# Fitting an antibody to the helix, loops and strand of a small redox protein

How does an antibody grip a surface where much of what is on offer is small side chains and bare backbone? This site on bacterial small redox-active disulfide protein 2 combines an alanine-rich helix, a methionine-bearing loop and a valine-rich strand, with charged residues among them. A binder has to cover the nonpolar patches while finding partners for the polar groups it takes away from water.

Target sequence: MQIKILGSGCKKCVTLGENTQAALASLGLEADVLKVTDFAEIAAHGVMSTPALAIDDKVVSVGKVLSADEVAALLKAR

Starting antibody Fv: VH: QVQLVQSGAEVKKPGASVKVSCKASGYDIADLIINWVRQAPGQGLEWMGWIIVRLGITNYAQKVQGRVTMTADTSTSTAYMDLRSLRSDDTAVYYCARYGHHDDVFIMDVWGQGTTVTVSS VL: DIVMTQTPLSLSVTPGQPASISCKSSQSLDHPYTPILLYWYLQKPGQPPQLLIYKLSNRFSGVPDRFSGSGSGTDFTLKISRVEAEDVGIYYCMQSDKGKSTFGQGTKVEIK

Backbone model:
């Protein structure tokens, strides 16, 4: 499973990444968590607002810092 | 400071094609995402699509899908919009506009001056 | 495609009076885990469009605080608290949900 954090690497992006790791830990899941900071690559995902979260190349959140519980809910729903 | 300078006015007959250019100065166009937006006389703005220049990836509005091709030449820092099978209702001013990234969102913050294309028999 | 519908299409305002422009989308722009990607542009006579409002209610750099955006779901509003002569032009709402943009038809604002 591959998870992408799409955004410029600002504080919001760091927080989303931390919440994602916490969600994975809470579910006992392993994933490759990648940071995508290049605006061309971000736009190529159809993302118009950052930070964004993608799970196996499906964009599931745009322009919001999800809590660990929200990320966990999205991981369960996949 | 980024400026977008477009090619001059065009007069075309129905069935022809038109290729509008948009030259970037102050930036390498390879770093840009270029939108194309048109405006028919007395009408509103219509988004046609964008190109991510470095990746060559395009996203077209459904209404023009199949008739439009957006390209760029990084050696001349110029983007192009090619519209084929022209109809009279393609008569419009055609704008290029770049995406800038501002406050966590992409916005069209720099616009070209516009290119008038007239399609008439 | 998401259709954006503006009302009124034309507005004649006495200087110093307020103006209000409505924009309705054919489907909700409210999504879980997503901000509302709703924009307002002004096109002054003889000029290309310029950005006024992004992300529903954020004023772009240099835009006076007499401009404000609001709304939710499918209903959005641009307000000008006191219209000035330099505000003459055509106002467009635009959505950019899921990477494709669509504009409203525009609202022409004139001074009486």
């Amino acid at each position: 499973m591959q998870i992408k954090i799409l955004g410029s690497g600002c504080k919001k992006c760091v927080t989303l990444g931390e919440n994602t790791q916490a969600a994975l830990a809470s579910l006992g899941l392993e994933a490759d968590v990648l940071k995508v900071t290049d605006f061309a690559e971000i736009a190529a995902h159809g993302v118009m607002s950052t930070p964004a979260l993608a799970i196996d190349d499906k964009v599931v959140s745009v322009g919001k810092v999800l809590s660990a519980d929200e990320v966990a809910a999205l991981l369960k729903a996949r | 400071q980024v400026q977008l300078v477009q090619s001059g006015a065009e007069v075309k007959k129905p069935g022809a094609s038109v290729k509008v250019s948009c030259k970037a100065s102050g930036y390498d166009i390879a770093d840009l995402i270029i939108n194309w937006v048109r405006q028919a006389p007395g009408q509103g703005l219509e988004w046609m699509g964008w190109i991510i220049v470095r990746l060559g990836i395009t996203n077209y509005a459904q209404k023009v899908q199949g008739r439009v091709t957006m390209t760029a030449d990084t050696s001349t820092s110029t983007a192009y919009m090619d519209l084929r099978s022209l109809r009279s209702d393609d008569t419009a001013v055609y704008y290029c506009a770049r995406y800038g990234h501002h406050d966590d969102v992409f916005i069209m913050d720099v616009w070209g001056q516009g290119t008038t294309v007239t399609v008439s028999s | 495609d998401i259709v954006m519908t503006q009302t009124p299409l034309s507005l004649s305002v006495t200087p110093g009076q307020p103006a209000s422009i409505s924009c309705k989308s054919s489907q909700s722009l409210d999504h879980p885990y997503t901000p509302i990607l709703l924009y307002w542009y002004l096109q002054k006579p003889g000029q290309p469009p310029q950005l006024l409002i992004y992300k529903l209610s954020n004023r772009f750099s240099g835009v006076p605080d007499r401009f404000s955006g609001s709304g939710s779901g499918t209903d959005f509003t641009l307000k000008i608290s006191r219209v000035e002569a330099e505000d003459v032009g055509i106002y467009y709402c635009m959505q950019s949900d899921k990477g494709k943009s669509t504009f409203g038809q525009g609202t022409k604002v004139e001074i009486k």

HC and LC mark the antibody's heavy and light chains, each numbered sequentially; residues without a chain label belong to the target. All structures and binding changes here are computed predictions, with no measurement to confirm them.

At the start, CDR-H2 lies against the helix around A40, CDR-H3 follows the loop from V47 to T50, and CDR-L1 meets the strand around V62. Each variant is built on the best design so far, the baseline.

## 1. LC Y33F

Computationally, the antibody carrying LC Y33F binds comparably to the baseline. Either ring lies against S61, K64, L66, E70 and L74, and the backbone hydrogen bonds to S61 and V62 persist. The hydroxyl appears to add little at this CDR-L1 position, and the baseline keeps its tyrosine.

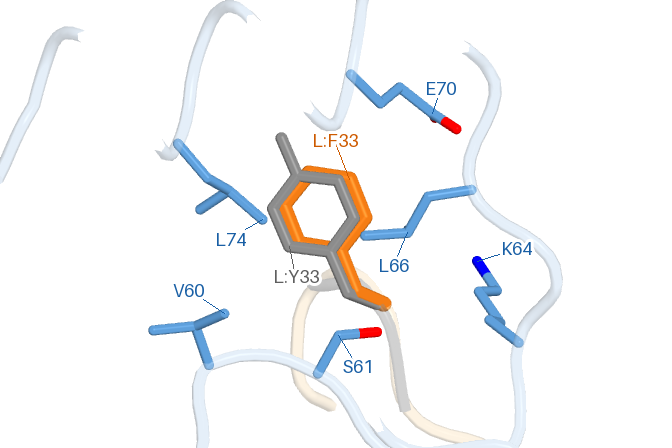
LC Y33F beside V60, S61, K64, L66, E70 and L74, with the old side chain gray, the new one orange and target residues blue. The close-ups each come from a single predicted structure, whose polar contacts are dashed; the text follows the consensus of the predictions, so the two can differ.

## 2. LC S96Y

With LC S96Y, predicted affinity stays near the baseline's. The CDR-L3 serine only grazes M48, whereas tyrosine rests against it and hydrogen-bonds to the G46 backbone. Meanwhile LC Y33 loses contact with E70, so gains and costs may cancel. The mutation is not kept.

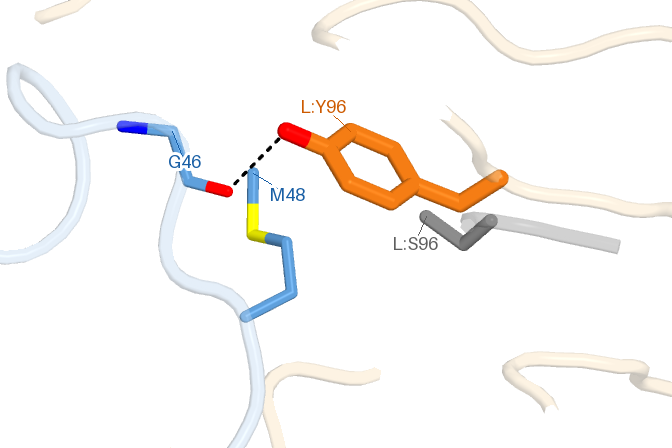
LC S96Y with target G46 and M48.

## 3. HC I52L/I57E

Following HC I52L/I57E, the complex shows greatly impaired predicted binding. In the baseline's CDR-H2, HC I52 covers A40, A43 and A44, while HC I57 brushes A44. The variant cannot be placed reliably, so its contacts are unknown. Altered branching or a charge beside the alanines could be responsible, and both mutations are dropped.

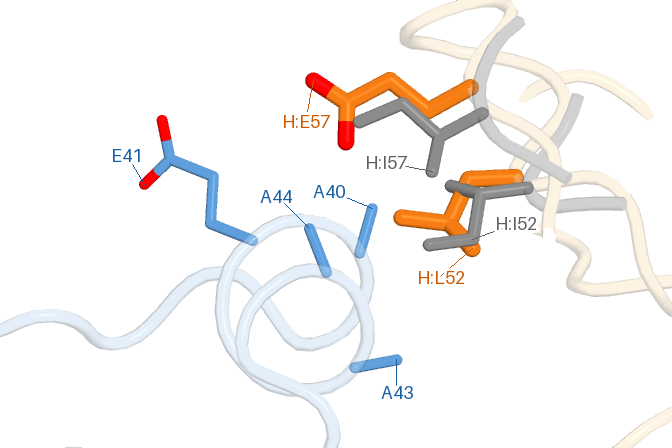
HC I52L/I57E with target A40, E41, A43 and A44.

## 4. HC F106L

Carrying HC F106L, the antibody forms a weaker modelled interaction than the baseline does. The CDR-H3 phenylalanine spans F39, A43, V47 and M48. Leucine keeps F39 and M48, including the backbone hydrogen bond to the latter, but misses A43 and V47; HC H101 also loses its hydrogen bond to T50. The ring's reach probably helps bridge helix and loop, and phenylalanine stays.

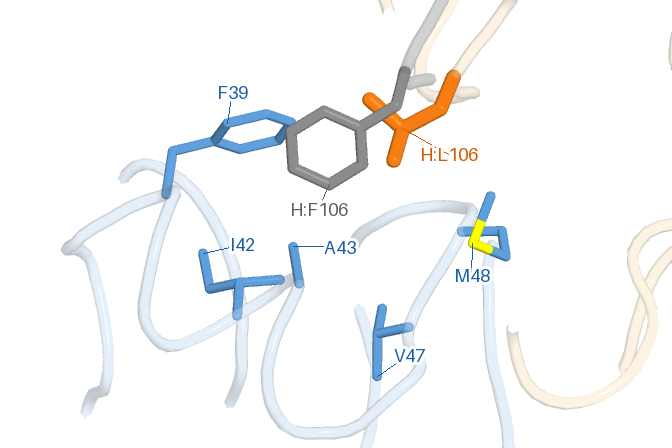
HC F106L among target F39, I42, A43, V47 and M48.

## 5. HC H101F/LC T34Y

The antibody with HC H101F/LC T34Y is computed to bind more favorably than the baseline. In CDR-H3, phenylalanine keeps histidine's contact with F39 and replaces its hydrogen bond to T50 with packing. In CDR-L1, threonine touches only V62, while tyrosine also covers V60 and hydrogen-bonds to the V59 backbone.

Both plausibly bury more nonpolar surface, though this variant cannot divide the credit. The pair enters the baseline.

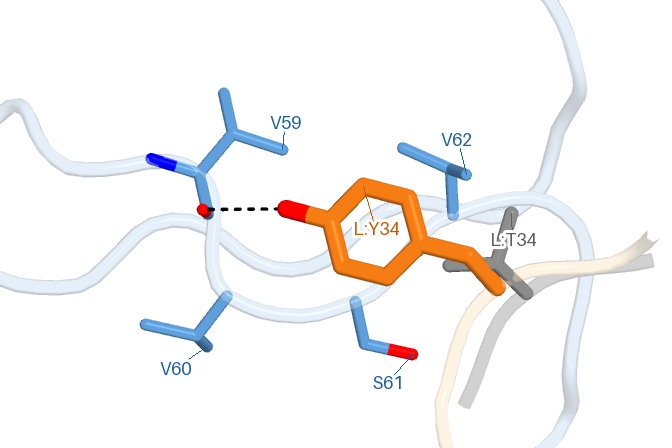
LC T34Y beside target V59, V60, S61 and V62.

## 6. HC I52F/LC P35Y

For HC I52F/LC P35Y, predicted affinity falls far below the baseline's. The isoleucine sits on the helix alanines and the proline on V62 and G63, but no trustworthy pose emerges for their replacements. Large rings may not fit where the target comes so close, although either mutation alone could explain the loss. Neither is retained.

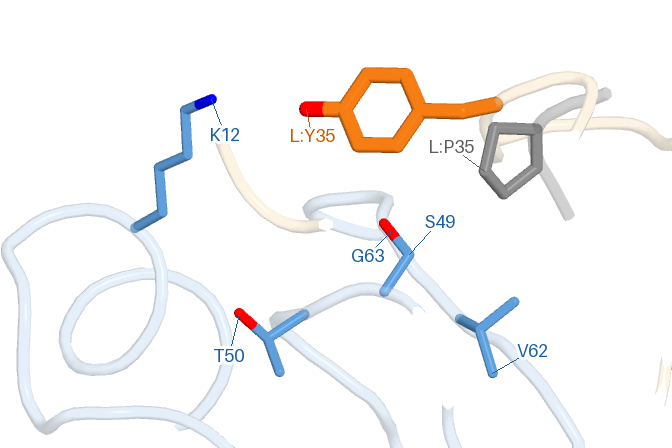
LC P35Y, laid onto the earlier design's pose, with target K12, S49, T50, V62 and G63.

## 7. HC Y99S/LC Y34V

After HC Y99S/LC Y34V, modelled binding is severely impaired. Serine in CDR-H3 gives up tyrosine's packing on M48 and finds no steady partner. Valine in CDR-L1 holds V62 but loses V60 and the bond to V59.

Elsewhere, HC D104 loses its backbone bond to S49 and gains a hydrogen bond to T50, HC I33 meets F39, and LC Y33 meets K64. These adjustments apparently cannot make up for the missing rings, and the baseline stands.

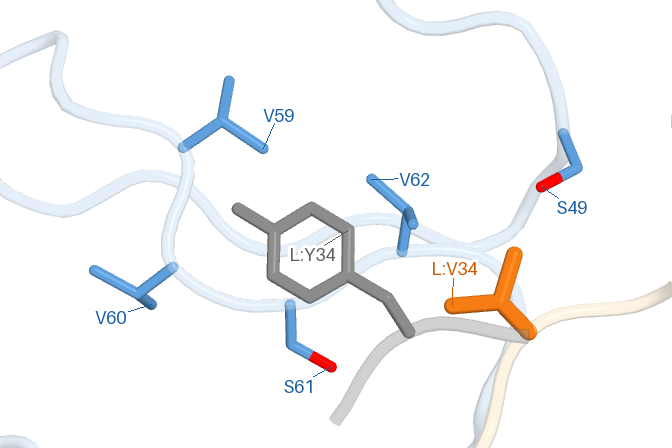
LC Y34V with target S49 and V59 through V62.

## 8. LC S96T

With LC S96T, the antibody forms a stronger predicted interaction than the baseline does. Threonine turns serine's glancing contact with M48 into packing, and LC L37 gains contact with S49. Since tyrosine also reaches M48 without benefit, contact alone seems insufficient; a single added methyl may fill the space with less disturbance to its neighbors. The mutation is carried forward.

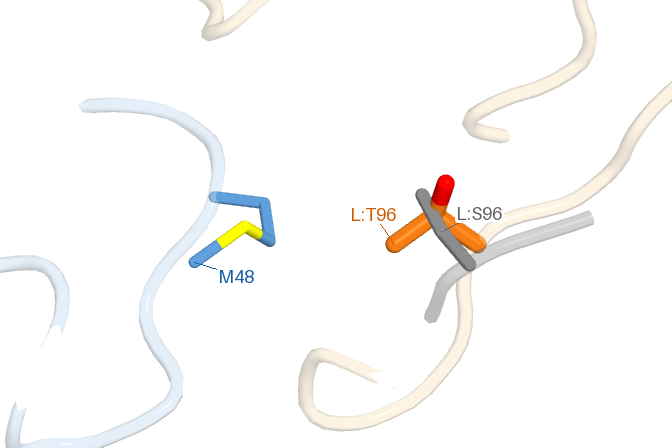
LC S96T beside target M48.

## 9. LC Y34V

By computation, the antibody carrying LC Y34V alone binds less favorably than the baseline. Valine again touches V62 but loses V60 and the V59 hydrogen bond, which suggests that tyrosine's length and polar tip suit this strand. Tyrosine stays. The larger drop in variant 7 implies that HC Y99 contributes too, although the baselines differ.

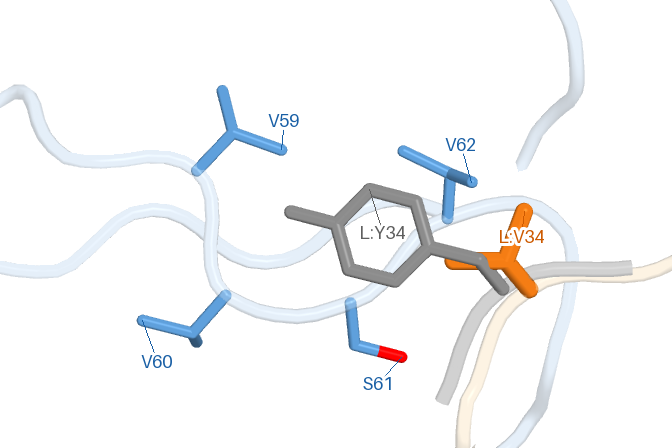
LC Y34V against target V59, V60, S61 and V62.

## 10. HC L55F

HC L55F diminishes predicted affinity relative to the baseline. Leucine and phenylalanine both lie on A40 and E41, so the contacts do not explain the loss. The rigid ring may sit less comfortably between CDR-H2 and the helix, and leucine is retained.

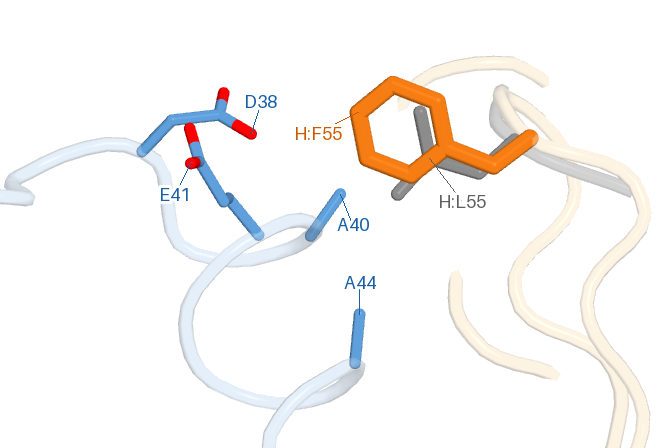
HC L55F with target D38, A40, E41 and A44.

## 11. HC R54L/F101Y

Following HC R54L/F101Y, the complex shows much poorer computed binding. Leucine in CDR-H2 touches A40 but forfeits arginine's salt bridge to D38. Tyrosine keeps F39 and exchanges packing on T50 for a hydrogen bond, while HC F106 picks up I42 and LC Y34 picks up S61. The lost charge pair is the likelier cause, but neither mutation is tested alone. Both are discarded.

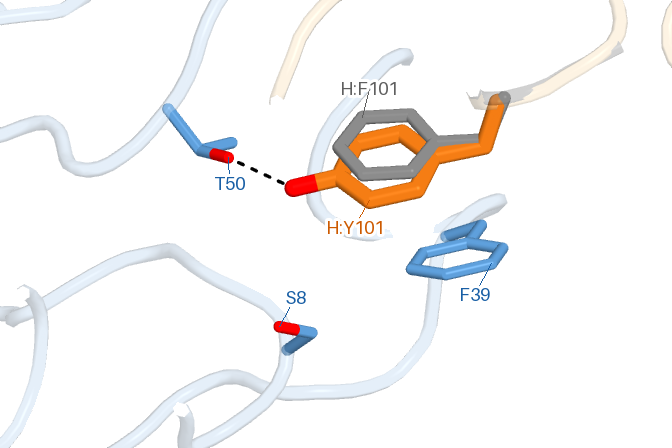
HC F101Y with target S8, F39 and T50.

## 12. LC Y33M

Carrying LC Y33M, the antibody is predicted to bind about as strongly as the baseline. Methionine keeps the packing on S61 and the backbone bonds to S61 and V62, but lets go of L66, E70 and L74; LC Y34 also loses V60. Taken with LC Y33F, this suggests that the main chain matters more here than the ring. The baseline is unchanged.

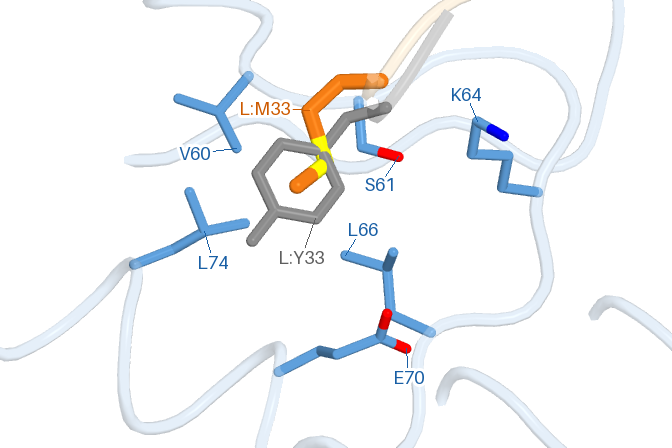
LC Y33M with target V60, S61, K64, L66, E70 and L74.

## 13. HC L55W

In the calculation, the antibody with HC L55W binds far less favorably than the baseline. Tryptophan touches A40 and E41 just as leucine does, and HC D104 gains a hydrogen bond to T50, so the contacts offer no clear cause. The penalty grows from phenylalanine to tryptophan, pointing to a size limit against the helix. Leucine stays.

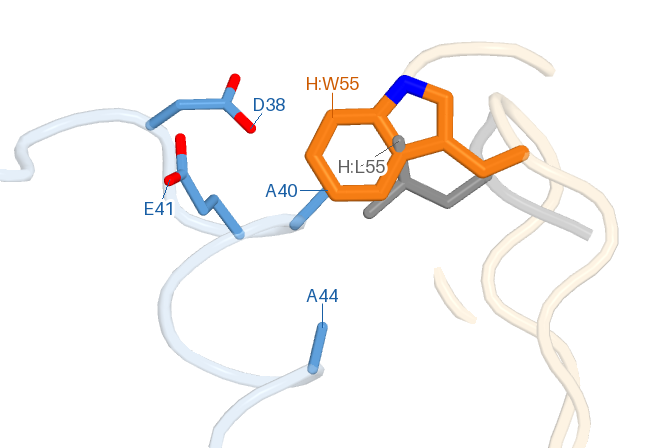
HC L55W with target D38, A40, E41 and A44.

## 14. LC P35V

For LC P35V, predicted affinity improves over the baseline. Valine preserves proline's packing on V62 and G63 and adds a backbone-to-backbone hydrogen bond with V62. Proline has no amide hydrogen, so supplying one while keeping a compact side chain may explain the gain.

LC Y34 also gains contact with S61 and LC G99 forms a main-chain bond with G46, while LC P32 loses its backbone bond to K64. Valine joins the baseline.

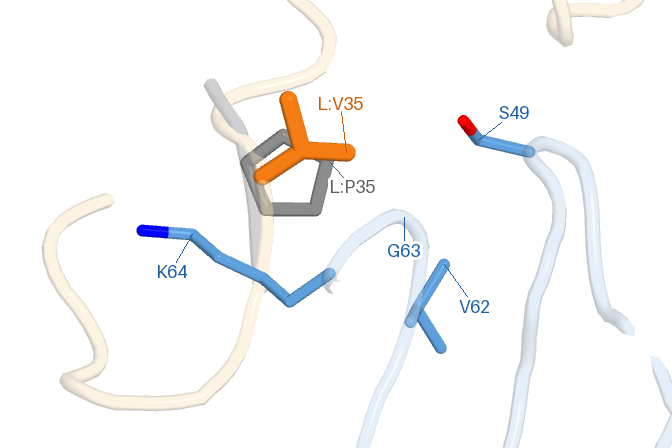
LC P35V with target S49, V62, G63 and K64.

## 15. HC L55I/F101W

After HC L55I/F101W, modelled binding is essentially unchanged. Isoleucine keeps A40 but loses E41, and tryptophan covers F39 and T50 as phenylalanine does. Both may be tolerated, or their effects may offset each other. Neither is adopted.

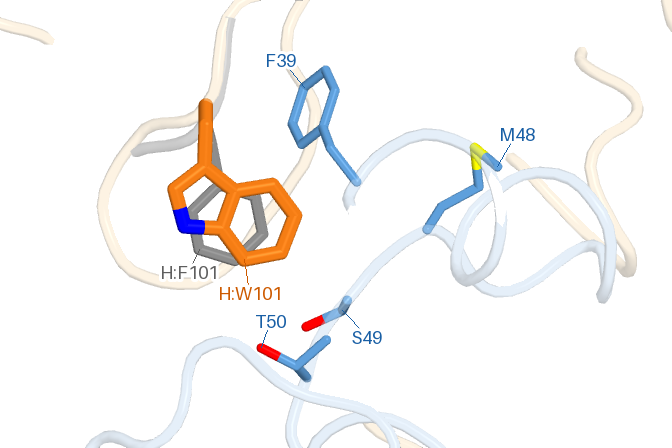
HC F101W with target F39, M48, S49 and T50.

## 16. HC V105T

With HC V105T, the predicted interaction roughly matches the baseline's. The CDR-H3 valine rests on S49, whereas threonine only skims M48 and S49. Next door, HC F106 gains I42 and V47 but loses A43. A polar side chain of similar shape seems acceptable without offering an advantage, so valine remains.

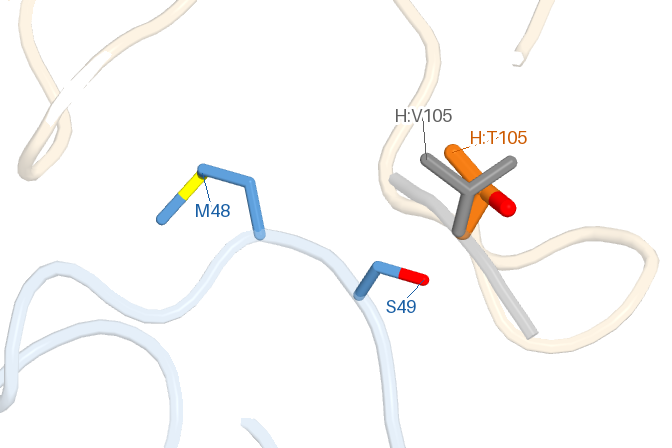
HC V105T beside target M48 and S49.

## The resulting design

The best design carries HC H101F and LC T34Y/P35V/S96T. It has a confidently modelled interface and is predicted to bind far better than the starting antibody.

Its sequence: VH: QVQLVQSGAEVKKPGASVKVSCKASGYDIADLIINWVRQAPGQGLEWMGWIIVRLGITNYAQKVQGRVTMTADTSTSTAYMDLRSLRSDDTAVYYCARYGFHDDVFIMDVWGQGTTVTVSS VL: DIVMTQTPLSLSVTPGQPASISCKSSQSLDHPYYVILLYWYLQKPGQPPQLLIYKLSNRFSGVPDRFSGSGSGTDFTLKISRVEAEDVGIYYCMQTDKGKSTFGQGTKVEIK

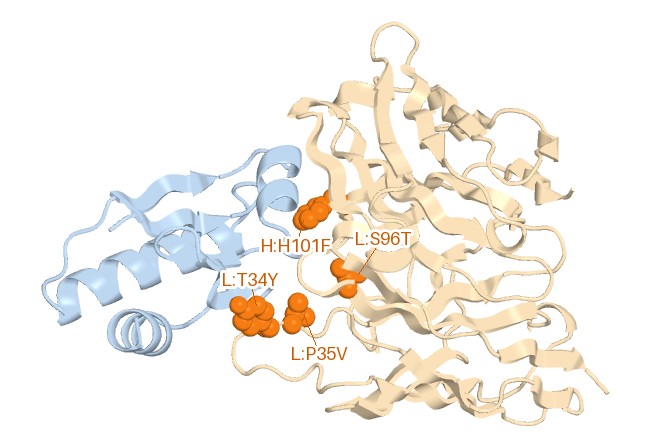
The whole final complex, with the target pale blue, the antibody pale orange and side chains that differ from the start as orange spheres.

## What this target wants from a binder

Against the helix, the predictions favor aliphatic side chains, HC I52 and HC L55, with HC R54 alongside to pair with D38. Aromatic bulk at HC 55 is disfavored. Replacing HC I52 or HC R54 also looks risky, though that evidence comes only from paired mutations.

Around F39 and the M48 loop, they favor aromatic cover, most clearly from HC F106 and more tentatively from HC Y99 and HC F101. The small LC T96 adds packing on M48. HC D104, never mutated, supplies a salt bridge to K12 and backbone bonds to S49 and T50.

Along the strand, they favor hydrogen bonds to the target's backbone: from tyrosine at LC 34 to V59, and from a compact residue with a free amide, valine at LC 35, to V62. LC 33 accepts tyrosine, phenylalanine or methionine, all with the same main-chain bonds. Above all, the predictions argue against shrinking the rings at HC 106 and LC 34 or crowding the helix with larger ones.